# Replacements in a nanobody against a SnoaL-like protein

The starting design is a nanobody (VHH) of 115 residues that, as modelled, has no well-defined position on its target, a SnoaL-like domain-containing protein from Actinomycetes. All structures and binding effects described here are predicted by computer, and none has been measured in a laboratory.

Starting design: QLQLVESGGGLVQAGGSMRLSCAASRNIADFRIGWHRQAPGKQRELVAKIRYTYARYADSVKGRFTISRDNTKNTVYLQMNSLKVEDTAVYYCAAFDVDILEKYWGQGTQVTVSS

Target, possibly one domain of the full protein: MTSEIPATVTEFITAVNRHDETAVLDAFTDDGFVDDWGRIFPDRASIKAWSDVEFIGANGTMTVTSTAVDENTVTVIADWRSSHANGLSSFVFDVAGDKIASMTIREG

Predicted starting complex, target first:
């Protein structure tokens, strides 16, 4: 069952799929972080370095298969396709206002 | 399964302080832990949450409440200062496992702030 998700997350997914790295990085809070299978990228510079190789720079796309919302937690299950990695993935977002406080990536 | 047990609630005068504890039945170092509250006749609301060292707060409690954790005791705390009558509620601890996408709740502890 697909739940309605916040515009913050839909705009993030749109930015990812058009490979707009500036919009992707701007979506995070100042202290926002990415957790990629336990690897923590705790600031904009570290997220950019990771993204340049494994995320946006790998021309990755999310094809969403399901979503769930529980308060400020948004879970997106998507088929991730990129030059770096492929597979059904879980993207768990911690939303803070109109920004993302964290994005956690796991197996879908 | 994960069990969560809240403690530390009770009666306190407005302006006072109180510390809540949430004891987990196993390691929760990688979980996102939150405190929620529900006042009579109102919807449950998020008060504070923490993952690793990253803590966030509802606007209504910023500057007055602090969430913290002691991973050696599998325990999360909520320090509540400058308490107001409107803070009166049952406070619940919740834990979210990002690996399996499951959420766990404690049974709650009553906090009553008297004027």
């Amino acid at each position: 069952m697909t739940s309605e998700i916040p515009a913050t997350v839909t705009e993030f997914i749109t930015a990812v799929n058009r490979h707009d790295e500036t919009a992707v990085l701007d979506a995070f809070t100042d202290d926002g972080f990415v957790d990629d299978w336990g690897r923590i990228f705790p600031d904009r510079a570290s997220i950019k370095a990771w993204s340049d190789v494994e995320f946006i720079g790998a021309n990755g796309t999310m094809t969403v298969t399901s979503t769930a919302v529980d308060e400020n937690t948004v879970t997106v299950i998507a088929d991730w396709r990129s030059s770096h990695a492929n597979g059904l993935s879980s993207f768990v977002f911690d939303v803070a206002g109109d920004k993302i406080a964290s994005m956690t990536i796991r197996e879908g | 399964q994960l069990q969560l047990v809240e403690s530390g609630g009770g009666l306190v005068q407005a302006g006072g302080s109180m510390r809540l504890s949430c004891a987990a039945s196993r390691n929760i170092a990688d979980f996102r832990i939150g405190w929620h509250r529900q006042a009579p006749g109102k919807q449950r609301e998020l008060v504070a949450k923490i993952r690793y060292t990253y803590a966030r707060y509802a606007d209504s409690v910023k500057g007055r409440f602090t969430i913290s954790r002691d991973n050696t005791k599998n325990t999360v705390y909520l320090q509540m200062n400058s308490l107001k009558v409107e803070d009166t509620a049952v406070y619940y601890c919740a834990a979210f496992d990002v690996d399996i996408l499951e959420k766990y709740w404690g049974q709650g502890t009553q906090v009553t702030v008297s004027s």

Residues are numbered sequentially along each chain, not by an antibody scheme. Every replacement is in the binder, and each variant is made from and compared with the incumbent, the best design so far.

## L101N

Q: Leu101, in CDR3, has no contacts that can be trusted in the starting design. What happens when it becomes asparagine?

A: The variant is a poorer predicted binder and is set aside. A polar amide replaces a hydrophobic side chain of similar size, but the nanobody's position remains uncertain, so no contact explains the loss.

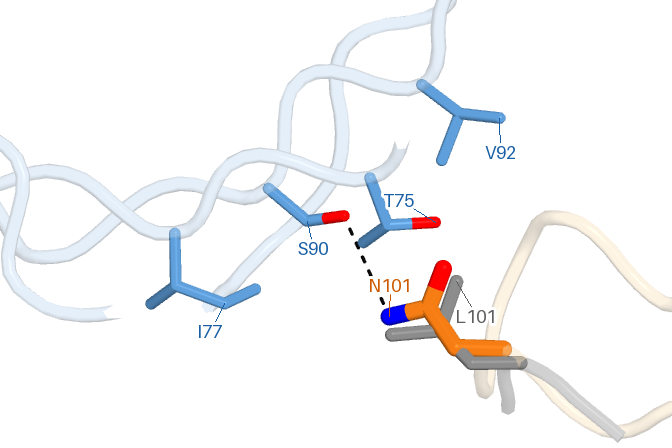
L101N near target Thr75, Ile77, Ser90 and Val92, with the old side chain gray, the new one orange and target residues blue. In every panel, a dashed line is a polar contact in that particular model; the text counts only contacts that most of the models share.

## R56W

Q: Arg56, in CDR2, likewise has no assignable partner. How does tryptophan fare there?

A: The replacement is predicted to be harmless but brings no gain, so arginine stays. Exchanging a positive charge for a broad aromatic ring leaves the placement unresolved.

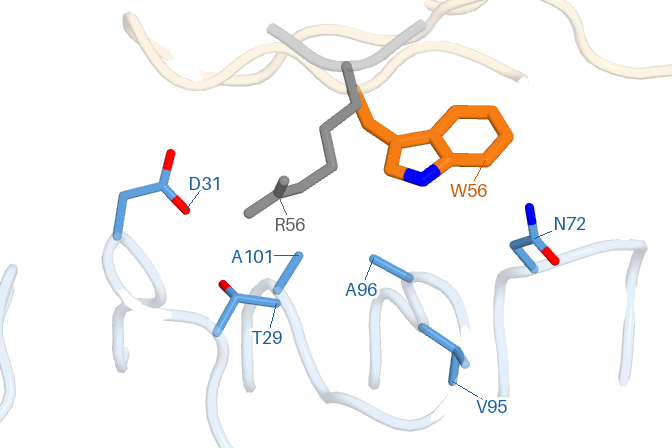
R56W near target Asn72, Val95 and Ala96.

## Y54I and K103H

Q: Neither Tyr54 in CDR2 nor Lys103 in CDR3 has defined contacts. What if they become isoleucine and histidine, respectively?

A: The pair is predicted to impair binding and is dropped. It removes the tyrosine ring and most of a positive charge, but with no reliable complex and no separate tests, neither replacement can be blamed.

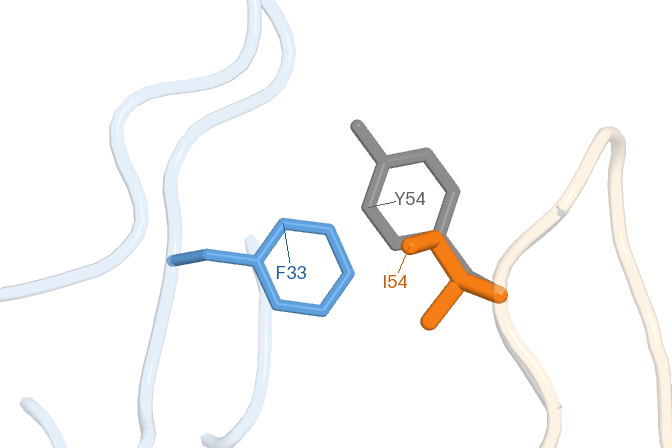
Y54I near target Phe33, with the old binder laid onto the new pose.

## K103R

Q: What if Lys103, still without a known partner, becomes arginine and keeps its charge?

A: This variant is inferior by the score, and lysine stays. Arginine's broader, flatter tip may suit the position less well, although the model is too uncertain to show why.

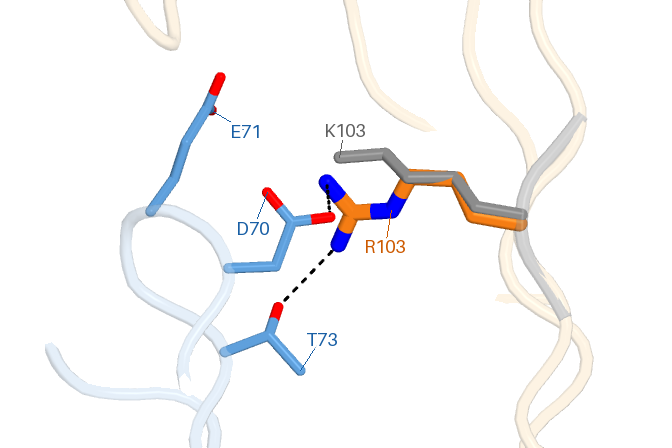
K103R near target Asp70, Glu71 and Thr73.

## R51N

Q: Arg51, in CDR2, has no dependable contacts either. What does the shorter, neutral asparagine do?

A: It is predicted to be harmful, leaving the starting design as the incumbent. No clear binding mode emerges, and simply removing the charge appears insufficient to produce one.

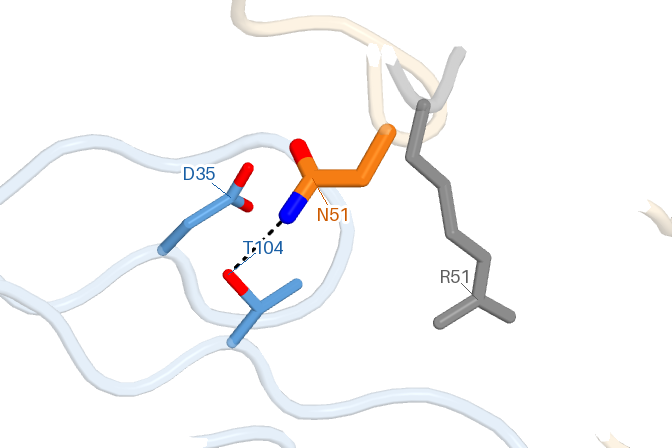
R51N near target Asp35 and Thr104, with the old binder laid onto the new pose.

## R51Y

Q: What if the same Arg51, with its partners undefined, becomes tyrosine?

A: The result is a better predicted binder and becomes the incumbent. The nanobody now takes a definite position, with Tyr51 resting against the target's strand residues Phe33 and Asp35 and hydrogen bonding to target Asp35 and Arg106. Tyrosine probably suits this mixed patch because its ring covers nonpolar surface while its hydroxyl reaches charged groups.

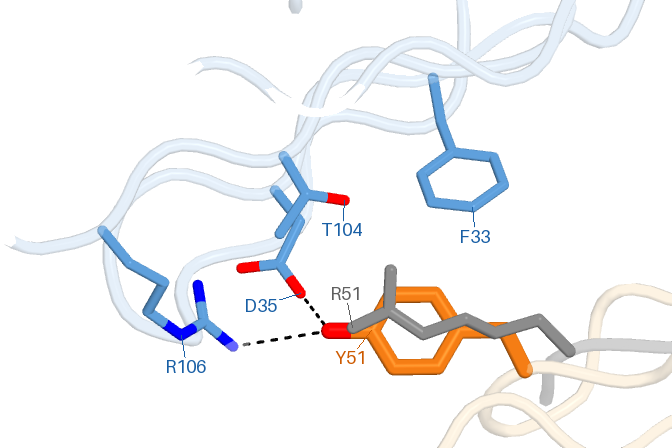
R51Y near target Phe33, Asp35, Thr104 and Arg106.

## T53K

Q: Thr53, in CDR2, makes no consistent contact with the target. Does lysine there make a difference?

A: Predicted binding is about the same, and the incumbent is unchanged. Lys53 finds no lasting partner either, which may explain the tolerance. Elsewhere, binder Lys49 loses its packing with target Asp94, as does binder Tyr54 with target Pro42, at no evident cost.

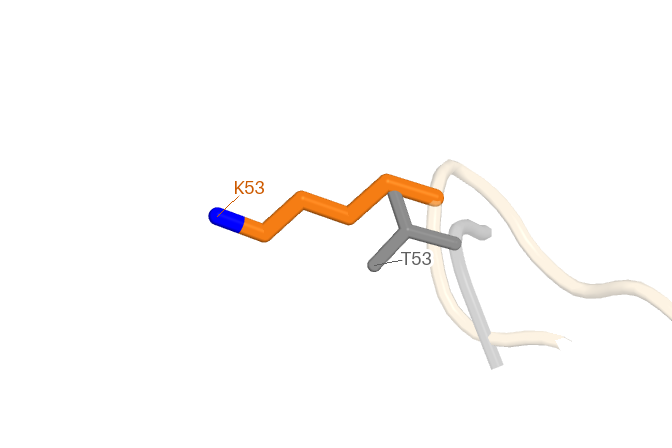
T53K, with no target residue close enough to be drawn.

## Y51Q and T53K

Q: Binder Tyr51 lies against target Phe33 and Asp35 and hydrogen bonds to Asp35 and Arg106, while binder Thr53 has no regular partner. What follows from glutamine at 51 together with lysine at 53?

A: The combination is predicted to improve binding greatly, and both replacements are carried forward. Gln51 still meets target Phe33 and now hydrogen bonds to target Thr104, while Lys53 remains unengaged.

The neighbours adjust too. Binder Tyr52 gains a hydrogen bond to target Asp35. Binder Arg32 trades its bond to target Thr104 for one to the backbone of Val92 and settles against Asp94, and binder Val98 loses contact with target Arg106. Since T53K alone changes little, the gain probably comes from glutamine, whose slimmer side chain may leave target Asp35 free for Tyr52.

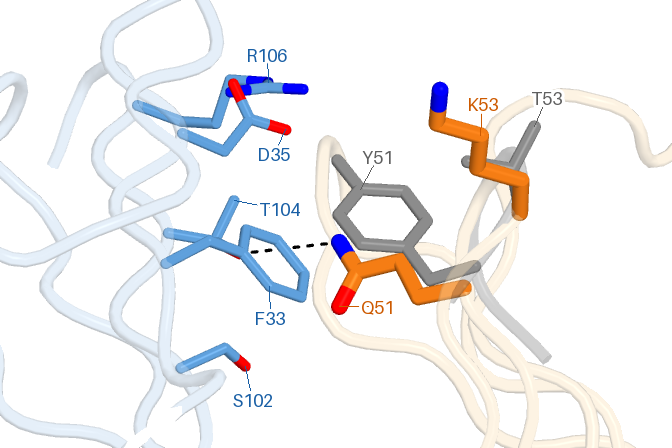
Y51Q and T53K, with target Phe33, Asp35, Ser102, Thr104 and Arg106.

## Q51M

Q: Binder Gln51 touches target Phe33 and hydrogen bonds to target Thr104. How does methionine, similar in length, compare?

A: It is predicted to impair binding, so glutamine stays. Met51 keeps the Phe33 contact but lacks the hydrogen bond. Binder Arg32 returns to target Thr104, leaving Val92 and Asp94, and binder Arg56 loses its bond to the backbone of target Val95. New contacts from binder Lys49 to target Thr73 and from binder Val98 to target Arg106 apparently do not compensate. Taken with the earlier asparagine result, this suggests that position 51 needs both reach and a neutral polar tip.

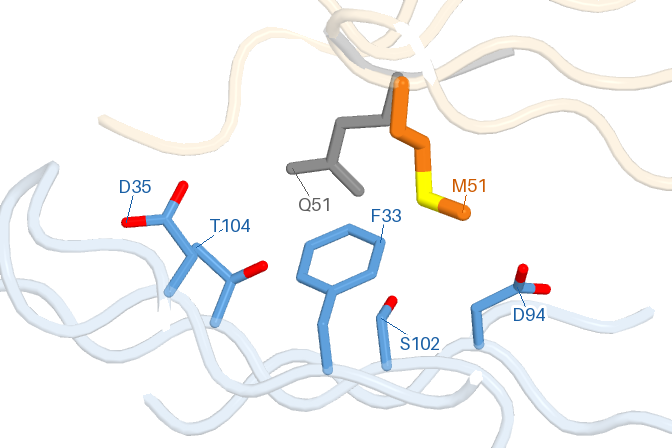
Q51M near target Phe33, Ser102 and Thr104.

## Y52A and L101M

Q: Tyr52, in CDR2, hydrogen bonds to target Asp35 and Arg106 and lies against Asp35 and Ile40, while binder Leu101 touches target Thr75. What if they become alanine and methionine, respectively?

A: The variant is a far poorer predicted binder and is discarded. The nanobody can no longer be placed reliably. Losing the tyrosine's ring and hydroxyl is a plausible cause, but its effect cannot be separated from that of L101M.

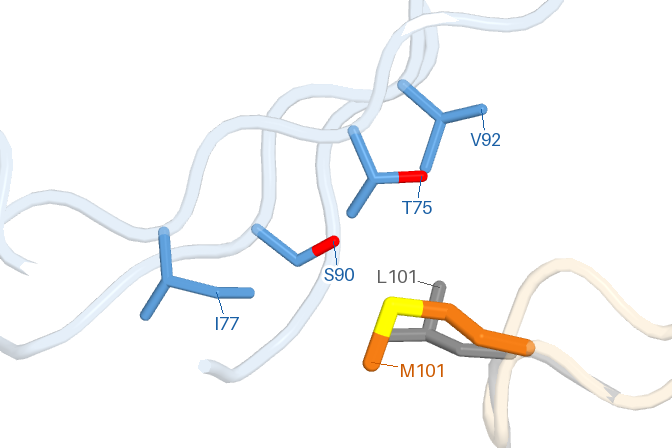
L101M near target Thr75, Ile77, Ser90 and Val92.

## R32M

Q: Arg32, in CDR1, sits against target Asp94 and hydrogen bonds to target Ser102 and the backbone of Val92 and Phe93. What does methionine do in its place?

A: It is far superior by the score, and this variant becomes the incumbent. Met32 keeps only the packing with Asp94. Around it, binder Lys49 gains a hydrogen bond to target Thr73, binder Gln51 gains one to target Ser102, and binder Val98 again touches target Arg106.

Burying arginine means stripping water from its charge, a cost its hydrogen bonds may not repay here. Methionine probably fills the space more cheaply and lets its neighbours satisfy the polar groups.

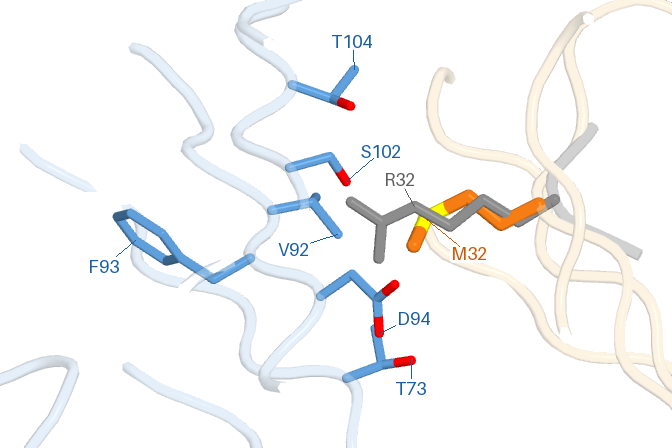
R32M near target Val92, Phe93, Asp94 and Ser102.

## F96E

Q: Phe96, in CDR3, rests on target Thr73 and Val92. What is the effect of glutamate?

A: The replacement is predicted to be very harmful and is not kept. Glu96 touches Thr73 and hydrogen bonds to it, but loses Val92. The new bond seems a poor exchange for a ring covering nonpolar surface, especially as it brings a charge into the interface.

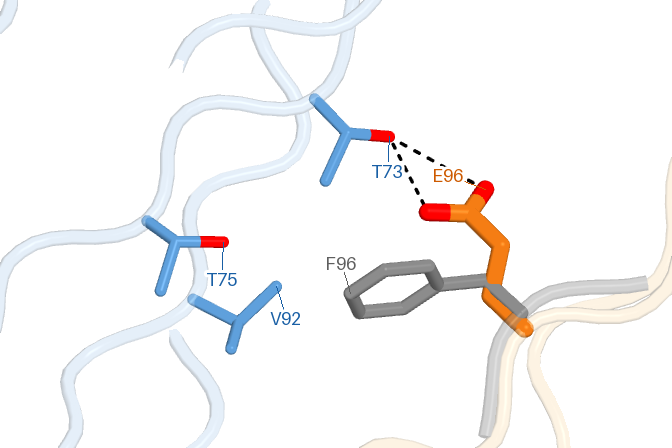
F96E near target Thr73, Thr75 and Val92.

## Y52T and V98P

Q: Binder Tyr52 now lies against target Phe33, Asp35 and Ile40 and hydrogen bonds to Asp35 and Arg106. Val98, in CDR3, touches target Thr104 and Arg106. What if they become threonine and proline, respectively?

A: Together they are predicted to impair binding severely, and the incumbent stands. Thr52 only grazes Ile40, Pro98 retains just Thr104, and binder Met32 shifts from target Asp94 to Thr104. Threonine is probably too short to do the tyrosine's work, and proline may constrain CDR3, but the share of each is unknown.

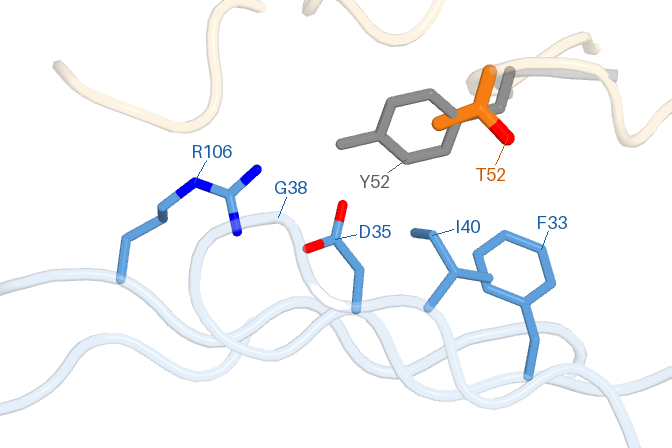
Y52T near target Phe33, Asp35, Ile40 and Arg106.

## Y54D

Q: Tyr54, in CDR2, covers target Phe33, Ile40 and Pro42. How does aspartate fare?

A: It makes a much poorer predicted binder, so tyrosine stays. The model no longer settles on a placement for the nanobody. A short, charged side chain is probably ill suited to a hydrophobic patch that an aromatic ring can shield from water.

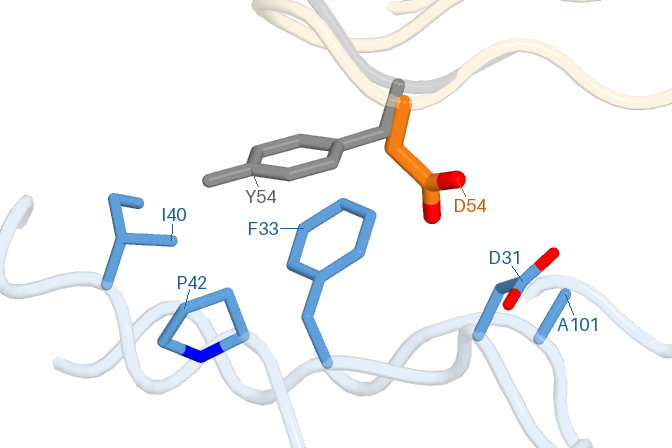
Y54D near target Phe33, Ile40 and Pro42, with the variant laid onto the earlier design's pose.

## L101S

Q: Binder Leu101 leans on target Thr75. What happens with the small, polar serine?

A: The variant is inferior by the score and is set aside. Ser101 still touches Thr75, so no lost partner explains the result. Serine may simply bury less nonpolar surface than leucine does.

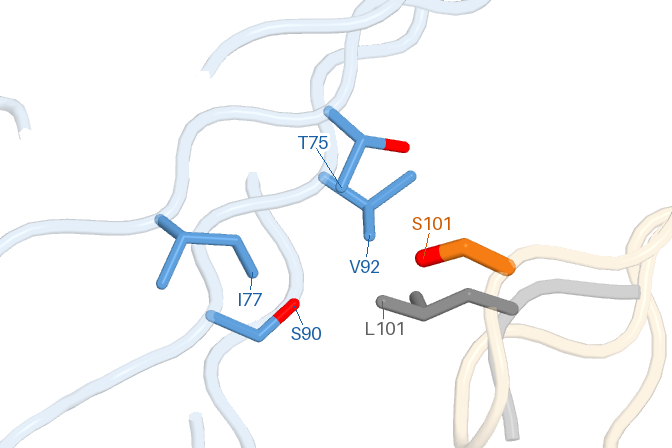
L101S near target Thr75, Ile77, Ser90 and Val92.

## L101Y

Q: What if Leu101, against target Thr75, becomes the larger tyrosine?

A: This is predicted to be very harmful, and leucine is retained. Tyr101 nevertheless touches target Thr75, Ile77, Ser90 and Val92, and hydrogen bonds to Ser90 and the backbone of Glu107. These added contacts do not explain the outcome. The rigid ring might strain the loop, which, alongside the serine and asparagine results, would suggest a preference for a medium-sized hydrophobic residue.

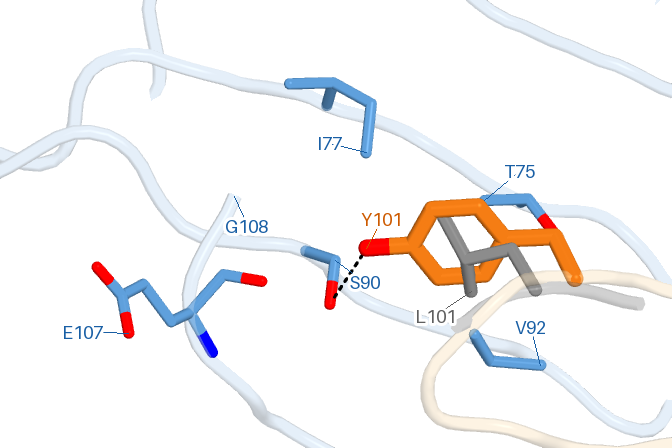
L101Y near target Thr75, Ile77, Ser90, Val92 and Glu107.

## V98N

Q: Binder Val98 fits against target Thr104 and Arg106. How does asparagine compare?

A: Asparagine is predicted to impair binding, so valine stays. Asn98 keeps Thr104 but loses Arg106 and forms no hydrogen bond with the target. Its amide probably gives up water without finding a partner in return.

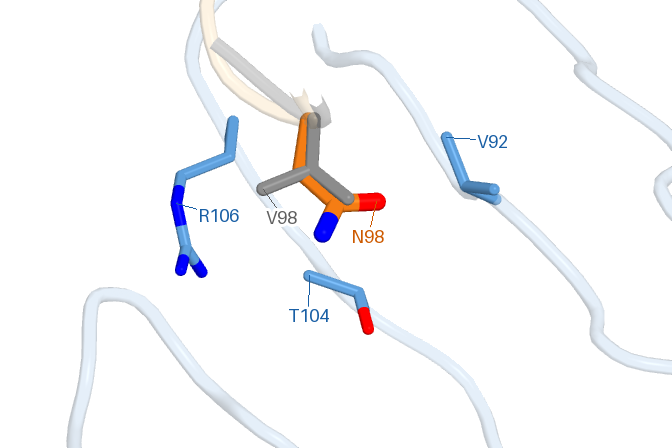
V98N near target Val92, Thr104 and Arg106.

## The design with R32M, R51Q and T53K

The best design overall is the variant that introduces R32M. It differs from the start by R32M, R51Q and T53K, and is a far better predicted binder with a confidently modelled interface.

Final design: QLQLVESGGGLVQAGGSMRLSCAASRNIADFMIGWHRQAPGKQRELVAKIQYKYARYADSVKGRFTISRDNTKNTVYLQMNSLKVEDTAVYYCAAFDVDILEKYWGQGTQVTVSS

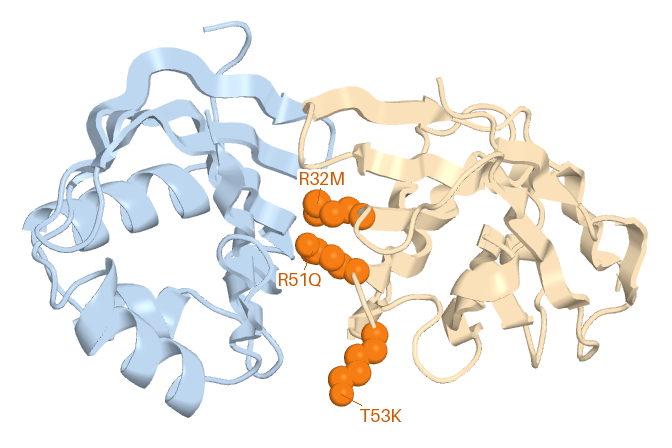
The whole final complex, with the target pale blue, the binder pale orange and the side chains from R32M, R51Q and T53K as orange spheres.

## What this target wants from a binder

The predictions favor a binder that covers the target's strands with uncharged side chains at positions 32 and 51. Methionine suits 32, beside target Asp94. Glutamine does best of the residues tried at 51, where it touches target Phe33 and hydrogen bonds to Ser102 and Thr104. Position 53 appears to accept either threonine or lysine.

Aromatic rings are favored at binder Tyr54, over target Phe33, Ile40 and Pro42, and at binder Phe96, over target Thr73 and Val92. Binder Tyr52, bonded to target Asp35 and Arg106, also looks important, although it is only ever replaced alongside another residue. Modest hydrophobic side chains do best at binder Val98 and Leu101.

Modelled salt bridges complete the interface, joining binder Lys49 and Arg56 to target Asp94, binder Asp99 to target Arg106, and binder Lys103 to target Asp70. The nanobody's framework engages target Glu71 through Arg44 and His36. None of these pairings is tested by a replacement in a well-placed design.

The predictions argue against acidic residues at 54 and 96, small polar ones at 98 and 101, and tyrosine at 101. They also caution against judging a replacement by the contacts it adds: Tyr101 gains hydrogen bonds and is predicted to bind far worse, whereas Met32 gives them up and is predicted to bind far better.